Q: The target is a DUF4219 domain-containing protein from Puccinia: MINPGIINHTIPSKRGKNSRALEVSGMPKINEEEFNESLVQIPLLTEENYPEWVLRMKIYLRHCELLGICTTPPPHSPDADYKKKMYEAVNIITGRLSSSSFMEVIDTENEVNPYLMWQKINSHFGMKSAAIKAKVWLEFTRLPFDGDLKSFTNACRQSLREVHSVDPQIPLDVLVCCILGKIPKRYHHIVDPLIHDQWIMTSPYNTLARIEQFDPRQDPKSV

The starting minibinder is: MEERYKIKKKYNYRLMELDVKLESGEHTEKDKKEVKELIREIEEKFPDQGPKEFKKELLKLIK

Modelled complex:
């Protein structure tokens, strides 16, 4: 079995196979070494990486068949099999908390209860992540067109790196629309063809590159 | 302190293992004794900081 982003070096032959390399829609089985590598690839939780952390942790817990334990209130008297799953989930989750994150969210009410622990982590870091996302988003949306296309595209690239770091799942066509909407009316000759190009509408960086290729001597107002 | 949370986490992990053993009936009398000692140590080192309901349910299992 071969996965891009597996540690590339550890595919022991014995523990099944998985097709994680391309797309994971059916929760394919992975071998034990790729499974262990997936846990190590979950970063220690911080405010900045919560979107990546929660996505990777959900995927990992789903493969372990433990995500349902974290999202459903436990029964009043769980049996031993249920308790084993609950406590496995607790250990997995707490194993990927930084010391500061652990001290911020783990308390006497949730420390052995994966449902309460999962709720607390997501509410606590989801709120902080939303504030950081909002700050970065407002900076990008408020970024003005400053009078020339090259300066504008460079500023957009800088700001987009921050947007992707805090919100890796933002729809790319929304970003393109934001970029095009900043361009003043005198450049609509450039913008209007771009809206009809699906290759451009799926990539803010291709959009910026196309904007940069405009020759100012062909601008009707630059004569 | 950061080291204190690691110690508490270690105690909680062991208690969780013992809880599964007690619930399944796969425990020994030595396991029951270990539960009592771990709870005592937690209460000494981390007063009022342990999960009260979890400890209460464990103590019911070992009678």
């Amino acid at each position: 079995m071969i996965n891009p982003g597996i540690i590339n070096h550890t595919i022991p032959s014995k523990r099944g196979k998985n097709s994680r390399a391309l797309e994971v829609s059916g929760m394919p089985k992975i071998n034990e070494e790729e499974f262990n590598e997936s846990l190590v690839q979950i970063p220690l939780l911080t405010e900045e990486n919560y979107p990546e952390w929660v996505l990777r942790m959900k995927i990992y817990l789903r493969h372990c068949e433990l995500l349902g334990i974290c999202t459903t209130p436990p029964p009043h008297s769980p049996d031993a099999d249920y308790k084993k799953k609950m406590y496995e989930a607790v250990n997995i989750i707490t194993g990927r908390l930084s010391s500061s994150s652990f001290m911020e969210v783990i308390d006497t009410e949730n420390e052995v209860n994966p449902y309460l622990m999962w709720q607390k982590i997501n509410s606590h870091f989801g709120m902080k992540s939303a504030a950081i996302k909002a700050k970065v988003w407002l900076e990008f949306t408020r970024l003005p067109f400053d009078g020339d296309l090259k300066s504008f595209t460079n500023a957009c690239r800088q700001s987009l790196r921050e947007v992707h770091s805090v919100d890796p799942q933002i729809p790319l066509d929304v970003l393109v629309c934001c970029i095009l909407g900043k361009i003043p009316k005198r450049y609509h000759h450039i913008v209007d063809p771009l809206i009809h190009d699906q290759w451009i509408m799926t990539s803010p960086y291709n959009t910026l590159a196309r904007i940069e290729q405009f020759d100012p001597r062909q601008d009707p107002k630059s004569v | 302190m950061e080291e204190r949370y690691k110690i508490k986490k270690k105690y909680n992990y062991r208690l969780m293992e013992l809880d599964v053993k007690l619930e399944s009936g796969e425990h020994t009398e030595k396991d029951k004794k270990e539960v009592k000692e771990l709870i005592r140590e937690i209460e000494e080192k981390f007063p009022d900081q342990g999960p009260k309901e979890f400890k209460k349910e464990l103590l019911k299992l070992i009678k």

A: All structures and outcomes here are computed rather than measured, with each effect drawn from a comparison of predicted interfaces.

Q: What does D to L at position 19 of the binder do?

A: Predicted binding is much weaker. D19, on the binder's first helix, forms a salt bridge with target K83 and a hydrogen bond with target Y87. Leucine's side chain can make neither, which probably explains the loss, though the design has no reliable bound arrangement to inspect.

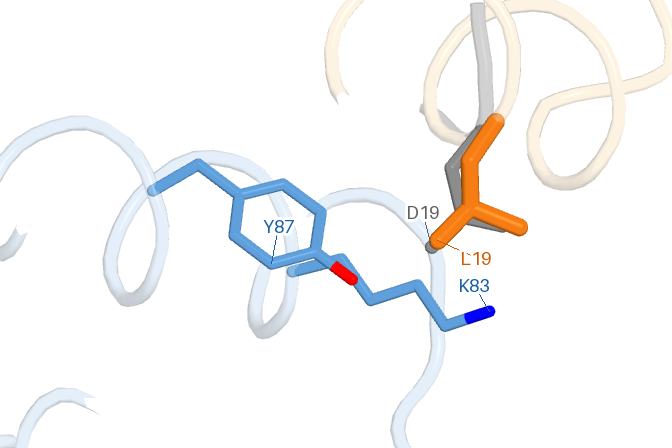
D to L at position 19, overlaid on the earlier pose, with the old side chain gray, the new one orange and target K83 and Y87 blue. Throughout, dashed lines are the polar contacts of just the one model drawn; the discussion ignores those that don't recur across predictions.

Q: And Y to L at position 5?

A: Predicted binding is about the same, so the starting sequence remains the working design. Both side chains rest against target S99 and F102 from the first helix, suggesting that this patch accepts a sizeable hydrophobic group without needing a ring.

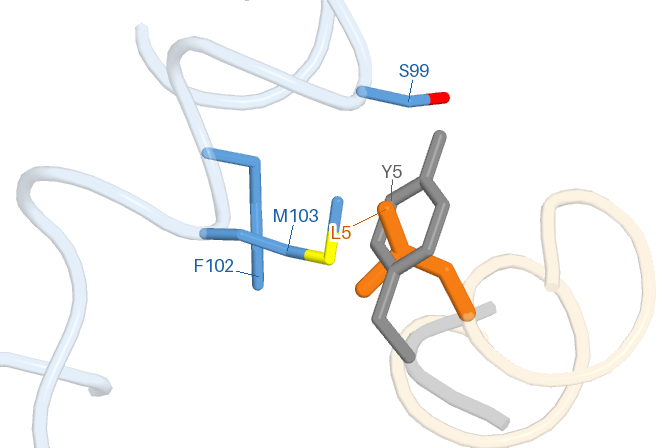
Y to L at position 5, beside target S99, F102 and M103.

Q: What about F to R at position 54?

A: This replacement weakens predicted binding. F54 reaches from the binder's third helix to target V112. Arginine's placement is uncertain, but its charge seems a poor match for that nonpolar partner.

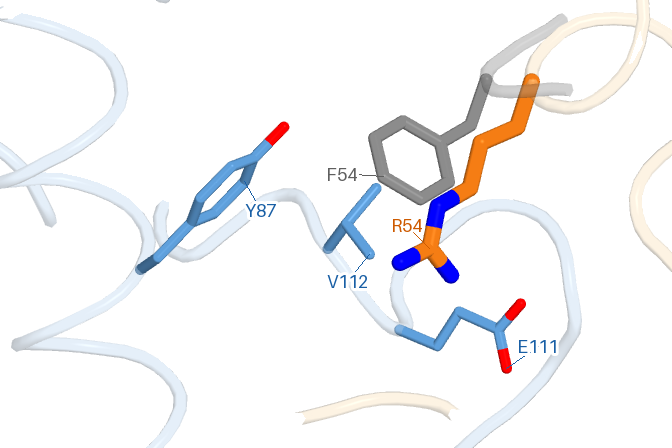
F to R at position 54, near target Y87, E111 and V112.

Q: How does E to D at position 23 fare?

A: Binding is predicted to be weaker. Binder E23, on the first helix, lies against target D79, A80 and K83, forming a salt bridge with the lysine. Aspartate keeps the charge but may be too short to cover that patch; its contacts here are unresolved.

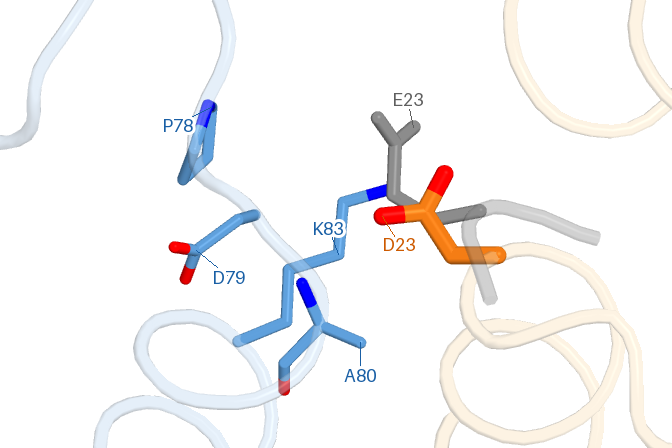
E to D at position 23, with target P78, D79, A80 and K83.

Q: Suppose Y to V at position 5 comes with D to N at position 19?

A: Predicted binding is far weaker, with no dependable pose. Valine offers target F102 less surface, and asparagine lacks the charge that pairs with target K83. The earlier leucine designs cast suspicion on position 19, but either replacement could contribute.

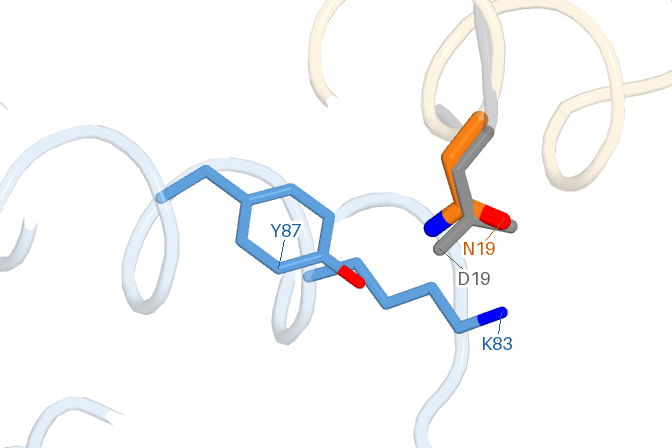
D to N at position 19, overlaid on the earlier pose beside target K83 and Y87.

Q: What happens with K to M at position 9?

A: Predicted binding is stronger, and this becomes the working design. The first-helix lysine touched target T94 and F102 and hydrogen-bonded to the T94 backbone. Methionine keeps only the F102 contact, while binder Y13 gains a hydrogen bond to T94. An uncharged, flexible chain plausibly suits the aromatic ring better.

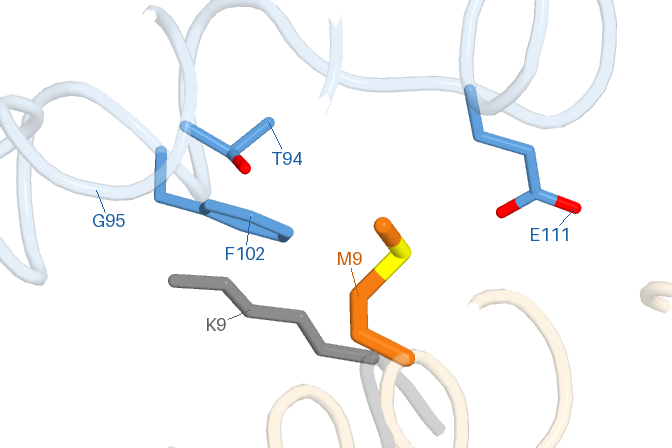
K to M at position 9, among target T94, G95, F102 and E111.

Q: And E to D at position 2 with M to Q at position 16?

A: The pair makes predicted binding much weaker. Binder E2, in a loop, touches target S99, while M16, on the first helix, nestles against target Y87, V90 and V112. Polar glutamine may suit that hydrophobic patch poorly, but the pose is uncertain and the two effects cannot be separated.

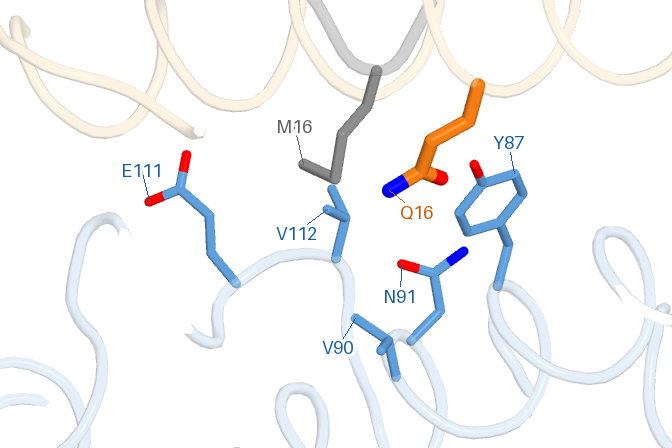
M to Q at position 16, near target Y87, V90 and V112.

Q: What does D to E at position 19 give?

A: Far weaker predicted binding, despite the unchanged charge. The new contacts are unclear, but the extra carbon may prevent the acid from meeting target K83 and Y87 together.

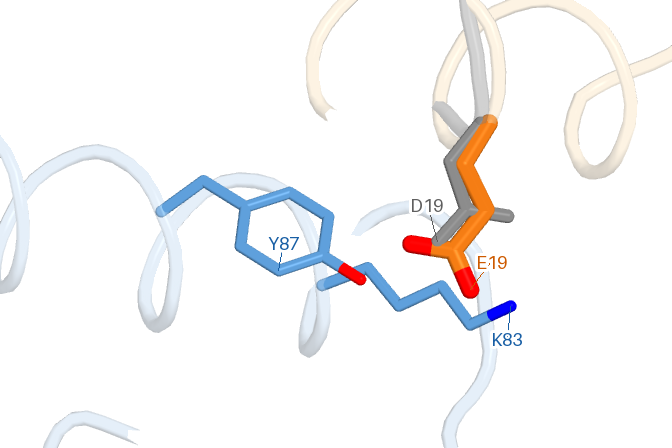
D to E at position 19, superimposed on the earlier pose with target K83 and Y87.

Q: How about Y to A at position 5 with E to D at position 23?

A: This design is predicted to bind more weakly. Alanine keeps target F102 but loses S99 and M103, which tyrosine touches in the working design. Aspartate retains the salt bridge to target K83 and hydrogen-bonds to the A80 backbone, yet no longer lies against D79 or K83. Reduced packing at either site could be responsible.

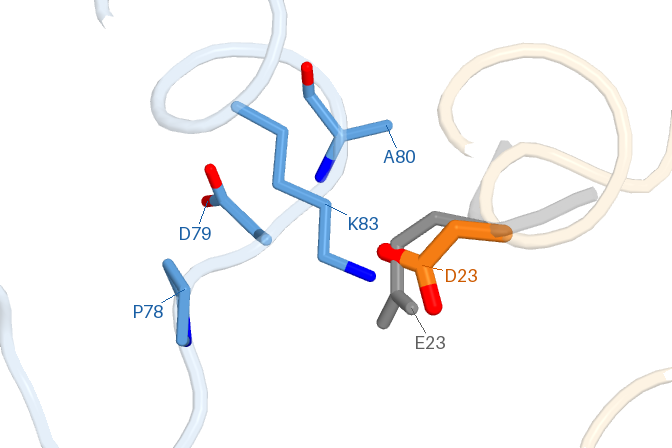
E to D at position 23, alongside target P78, D79, A80 and K83.

Q: What about M to F at position 16?

A: Predicted binding weakens sharply, and no trustworthy pose emerges. Phenylalanine is hydrophobic too, so its rigid bulk may be the problem where methionine can bend to fit target Y87, V90 and V112.

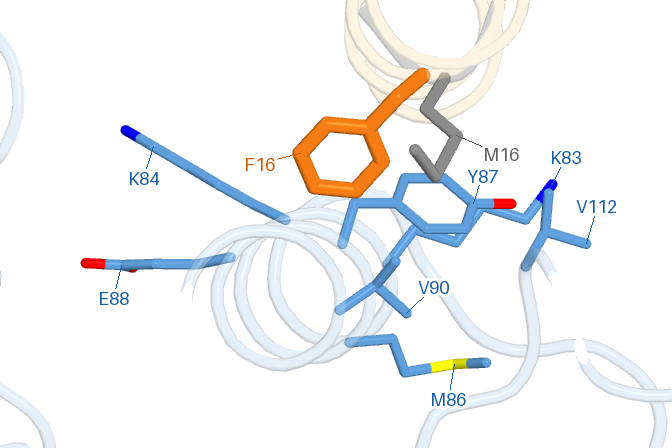
M to F at position 16, overlaid on the earlier pose near target Y87, V90 and V112.

Q: And M to G at position 16?

A: Again, predicted binding is much weaker. The binder's placement is uncertain, but glycine leaves no side chain to fill that hydrophobic patch and may also loosen the helix.

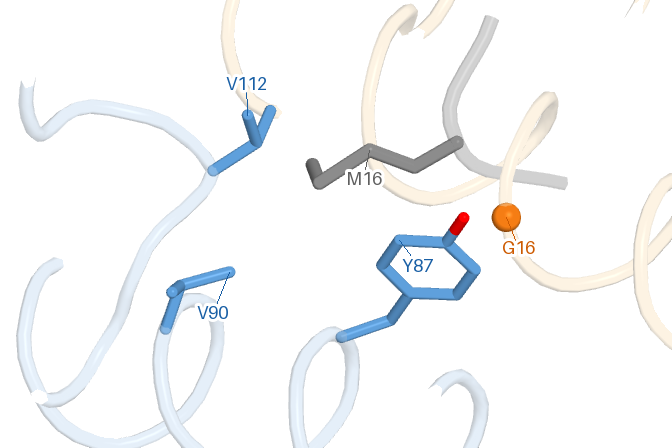
M to G at position 16, facing target Y87, V90 and V112.

Q: What follows from M to Y at position 9 with D to Y at position 19?

A: Binding is expected to be far weaker, with no settled pose. One large ring replaces the methionine beside target F102, and another removes the charge facing target K83. Other designs suggest that losing binder D19 could suffice, so tyrosine at position 9 cannot be judged.

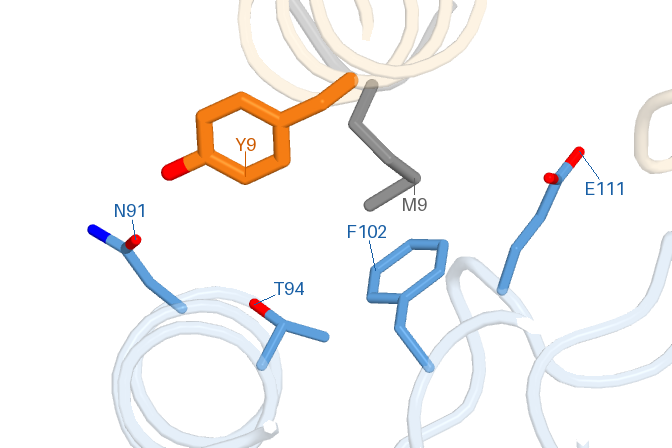
M to Y at position 9, superimposed on the earlier pose with target N91, T94, F102 and E111.

Q: How does S to L at position 24 compare?

A: Predicted binding is weaker. The first-helix serine only grazes target A80. Leucine packs against it, but binder E23 loses its packing with target D79 and K83, so the added bulk may disturb a more useful neighbour.

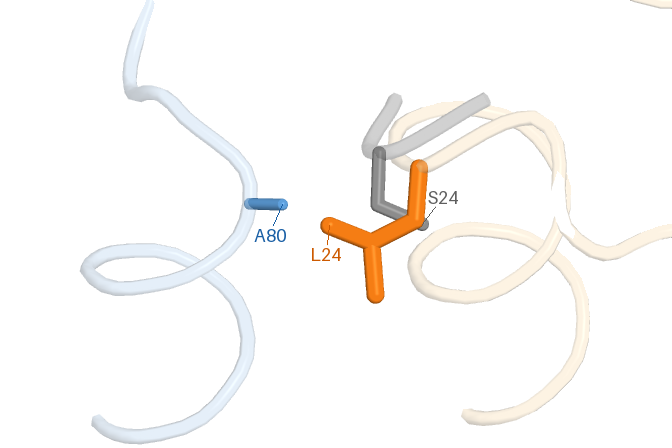
S to L at position 24, next to target A80.

Q: And N to H at position 12 with E to W at position 23?

A: Together they leave predicted binding much weaker. On the first helix, histidine touches target E111 without asparagine's hydrogen bond. Tryptophan rests on target A80 and K83 but gives up the salt bridge and the D79 contact. The missing polar interactions are a plausible cause, though neither replacement is isolated.

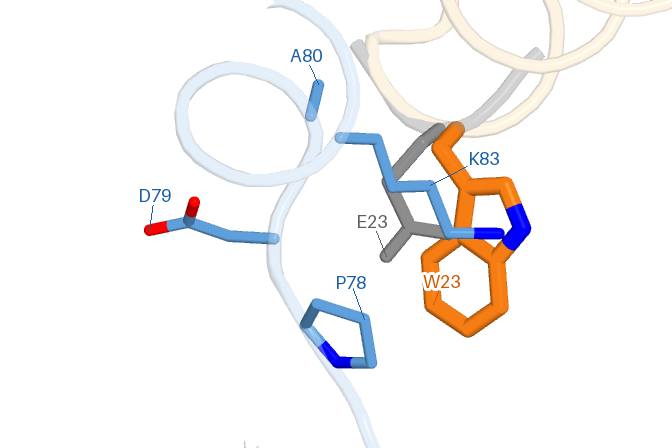
E to W at position 23, with target P78, D79, A80 and K83.

Q: What does Y to R at position 13 do?

A: It strengthens predicted binding and joins M9 in the working design. Like tyrosine, arginine leans from the first helix onto target N91, but the hydrogen bond to target T94 disappears. These contacts do not explain the gain.

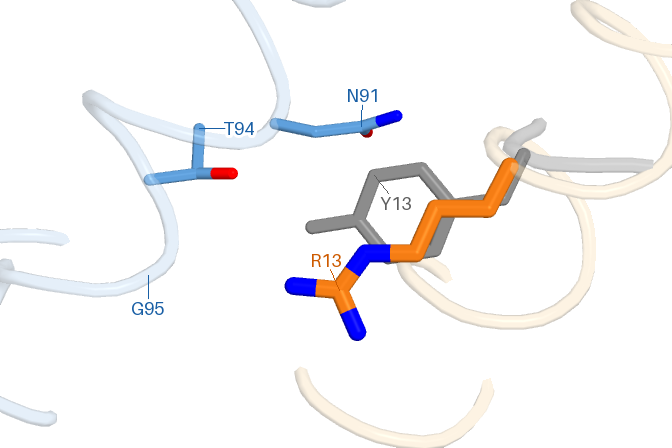
Y to R at position 13, beside target N91, T94 and G95.

Q: What about K to E at position 30?

A: Predicted binding is essentially unchanged, and lysine stays. Neither residue makes consistent contact with the target from this spot on the second helix, which probably explains why reversing the charge matters little.

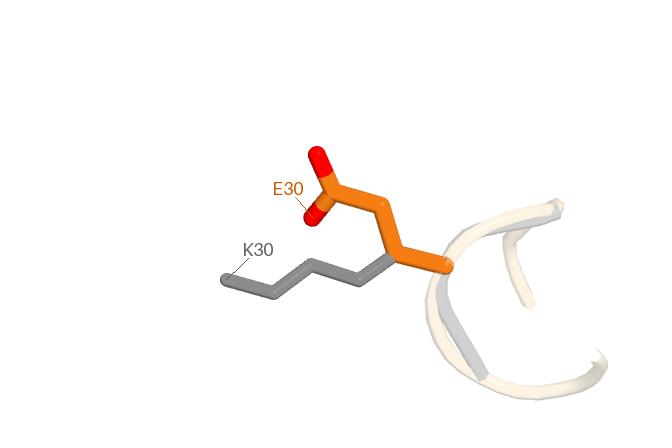
K to E at position 30, with the old binder overlaid on the new pose and no target residue close enough to draw.

Q: And N to I at position 12 with G to S at position 50?

A: Predicted binding is stronger, and the working design takes both. Isoleucine trades the hydrogen bond with target E111 for packing. In a binder loop, glycine skimmed target T108 and E111, whereas serine skims only T108. Binder P51 loses its E111 contact, but hydrogen bonds appear from binder Y5 to target S99 and from binder R13 to target N91 and T94. The first helix may sit better, though neither replacement can take sole credit.

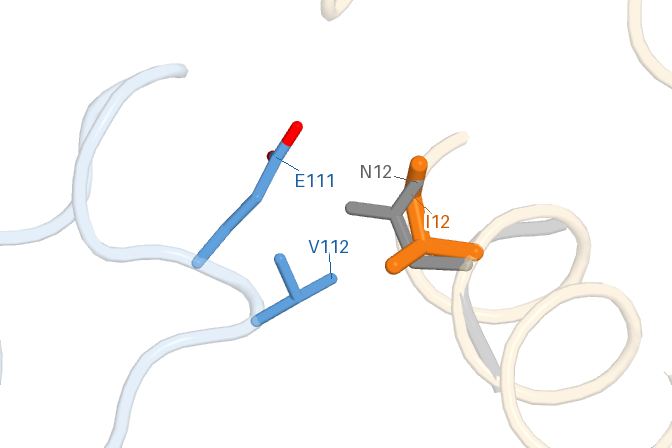
N to I at position 12, with the old binder overlaid on the new pose near target E111 and V112.

Q: How does M to D at position 16 fare with E to W at position 23?

A: Predicted binding becomes far weaker, and the new contacts cannot be assigned. Aspartate brings charge to the hydrophobic patch around target V90, while tryptophan cannot form a salt bridge with target K83. Both may hurt.

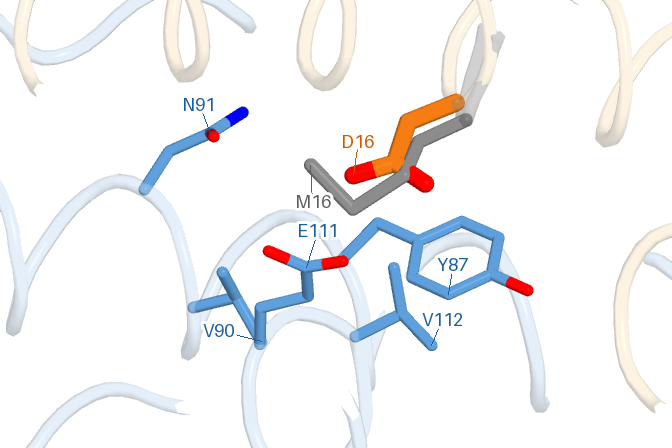
M to D at position 16, overlaid on the earlier pose beside target Y87, V90 and V112.

Q: Which design is best overall?

A: The one carrying K to M at position 9, N to I at position 12, Y to R at position 13 and G to S at position 50. Its predicted binding is much stronger than the starting design's, and its interface is modelled with confidence.

Its sequence is: MEERYKIKMKYIRRLMELDVKLESGEHTEKDKKEVKELIREIEEKFPDQSPKEFKKELLKLIK

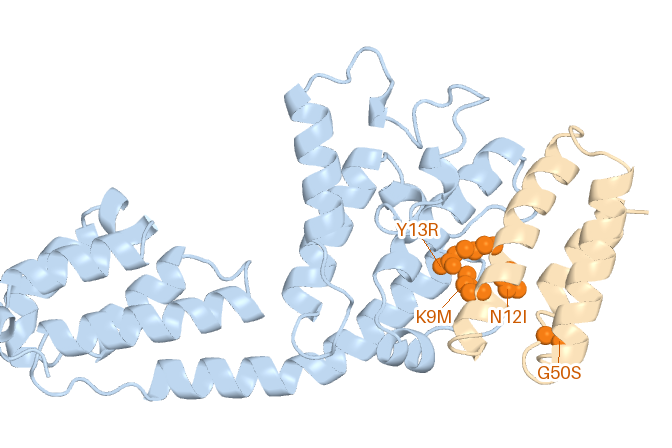
The final complex, with the target pale blue, the binder pale orange and side chains that differ from the start as orange spheres.

Q: What does this target want from a binder?

A: The predictions favor a helix with aspartate at position 19 for target K83 and Y87, glutamate at 23 for K83 and its neighbours, and methionine at 16 for Y87, V90 and V112. Binder V20 also packs there, though no design varies it. Methionine is preferred to lysine at 9, arginine to tyrosine at 13, and phenylalanine to arginine at 54. Position 5 accepts tyrosine or leucine, and isoleucine at 12 with serine at 50 is favored as a pair.

The predictions argue against changing the length or charge of the acids at 19 and 23, placing leucine at 24, or putting phenylalanine, glycine or probably a polar residue at 16.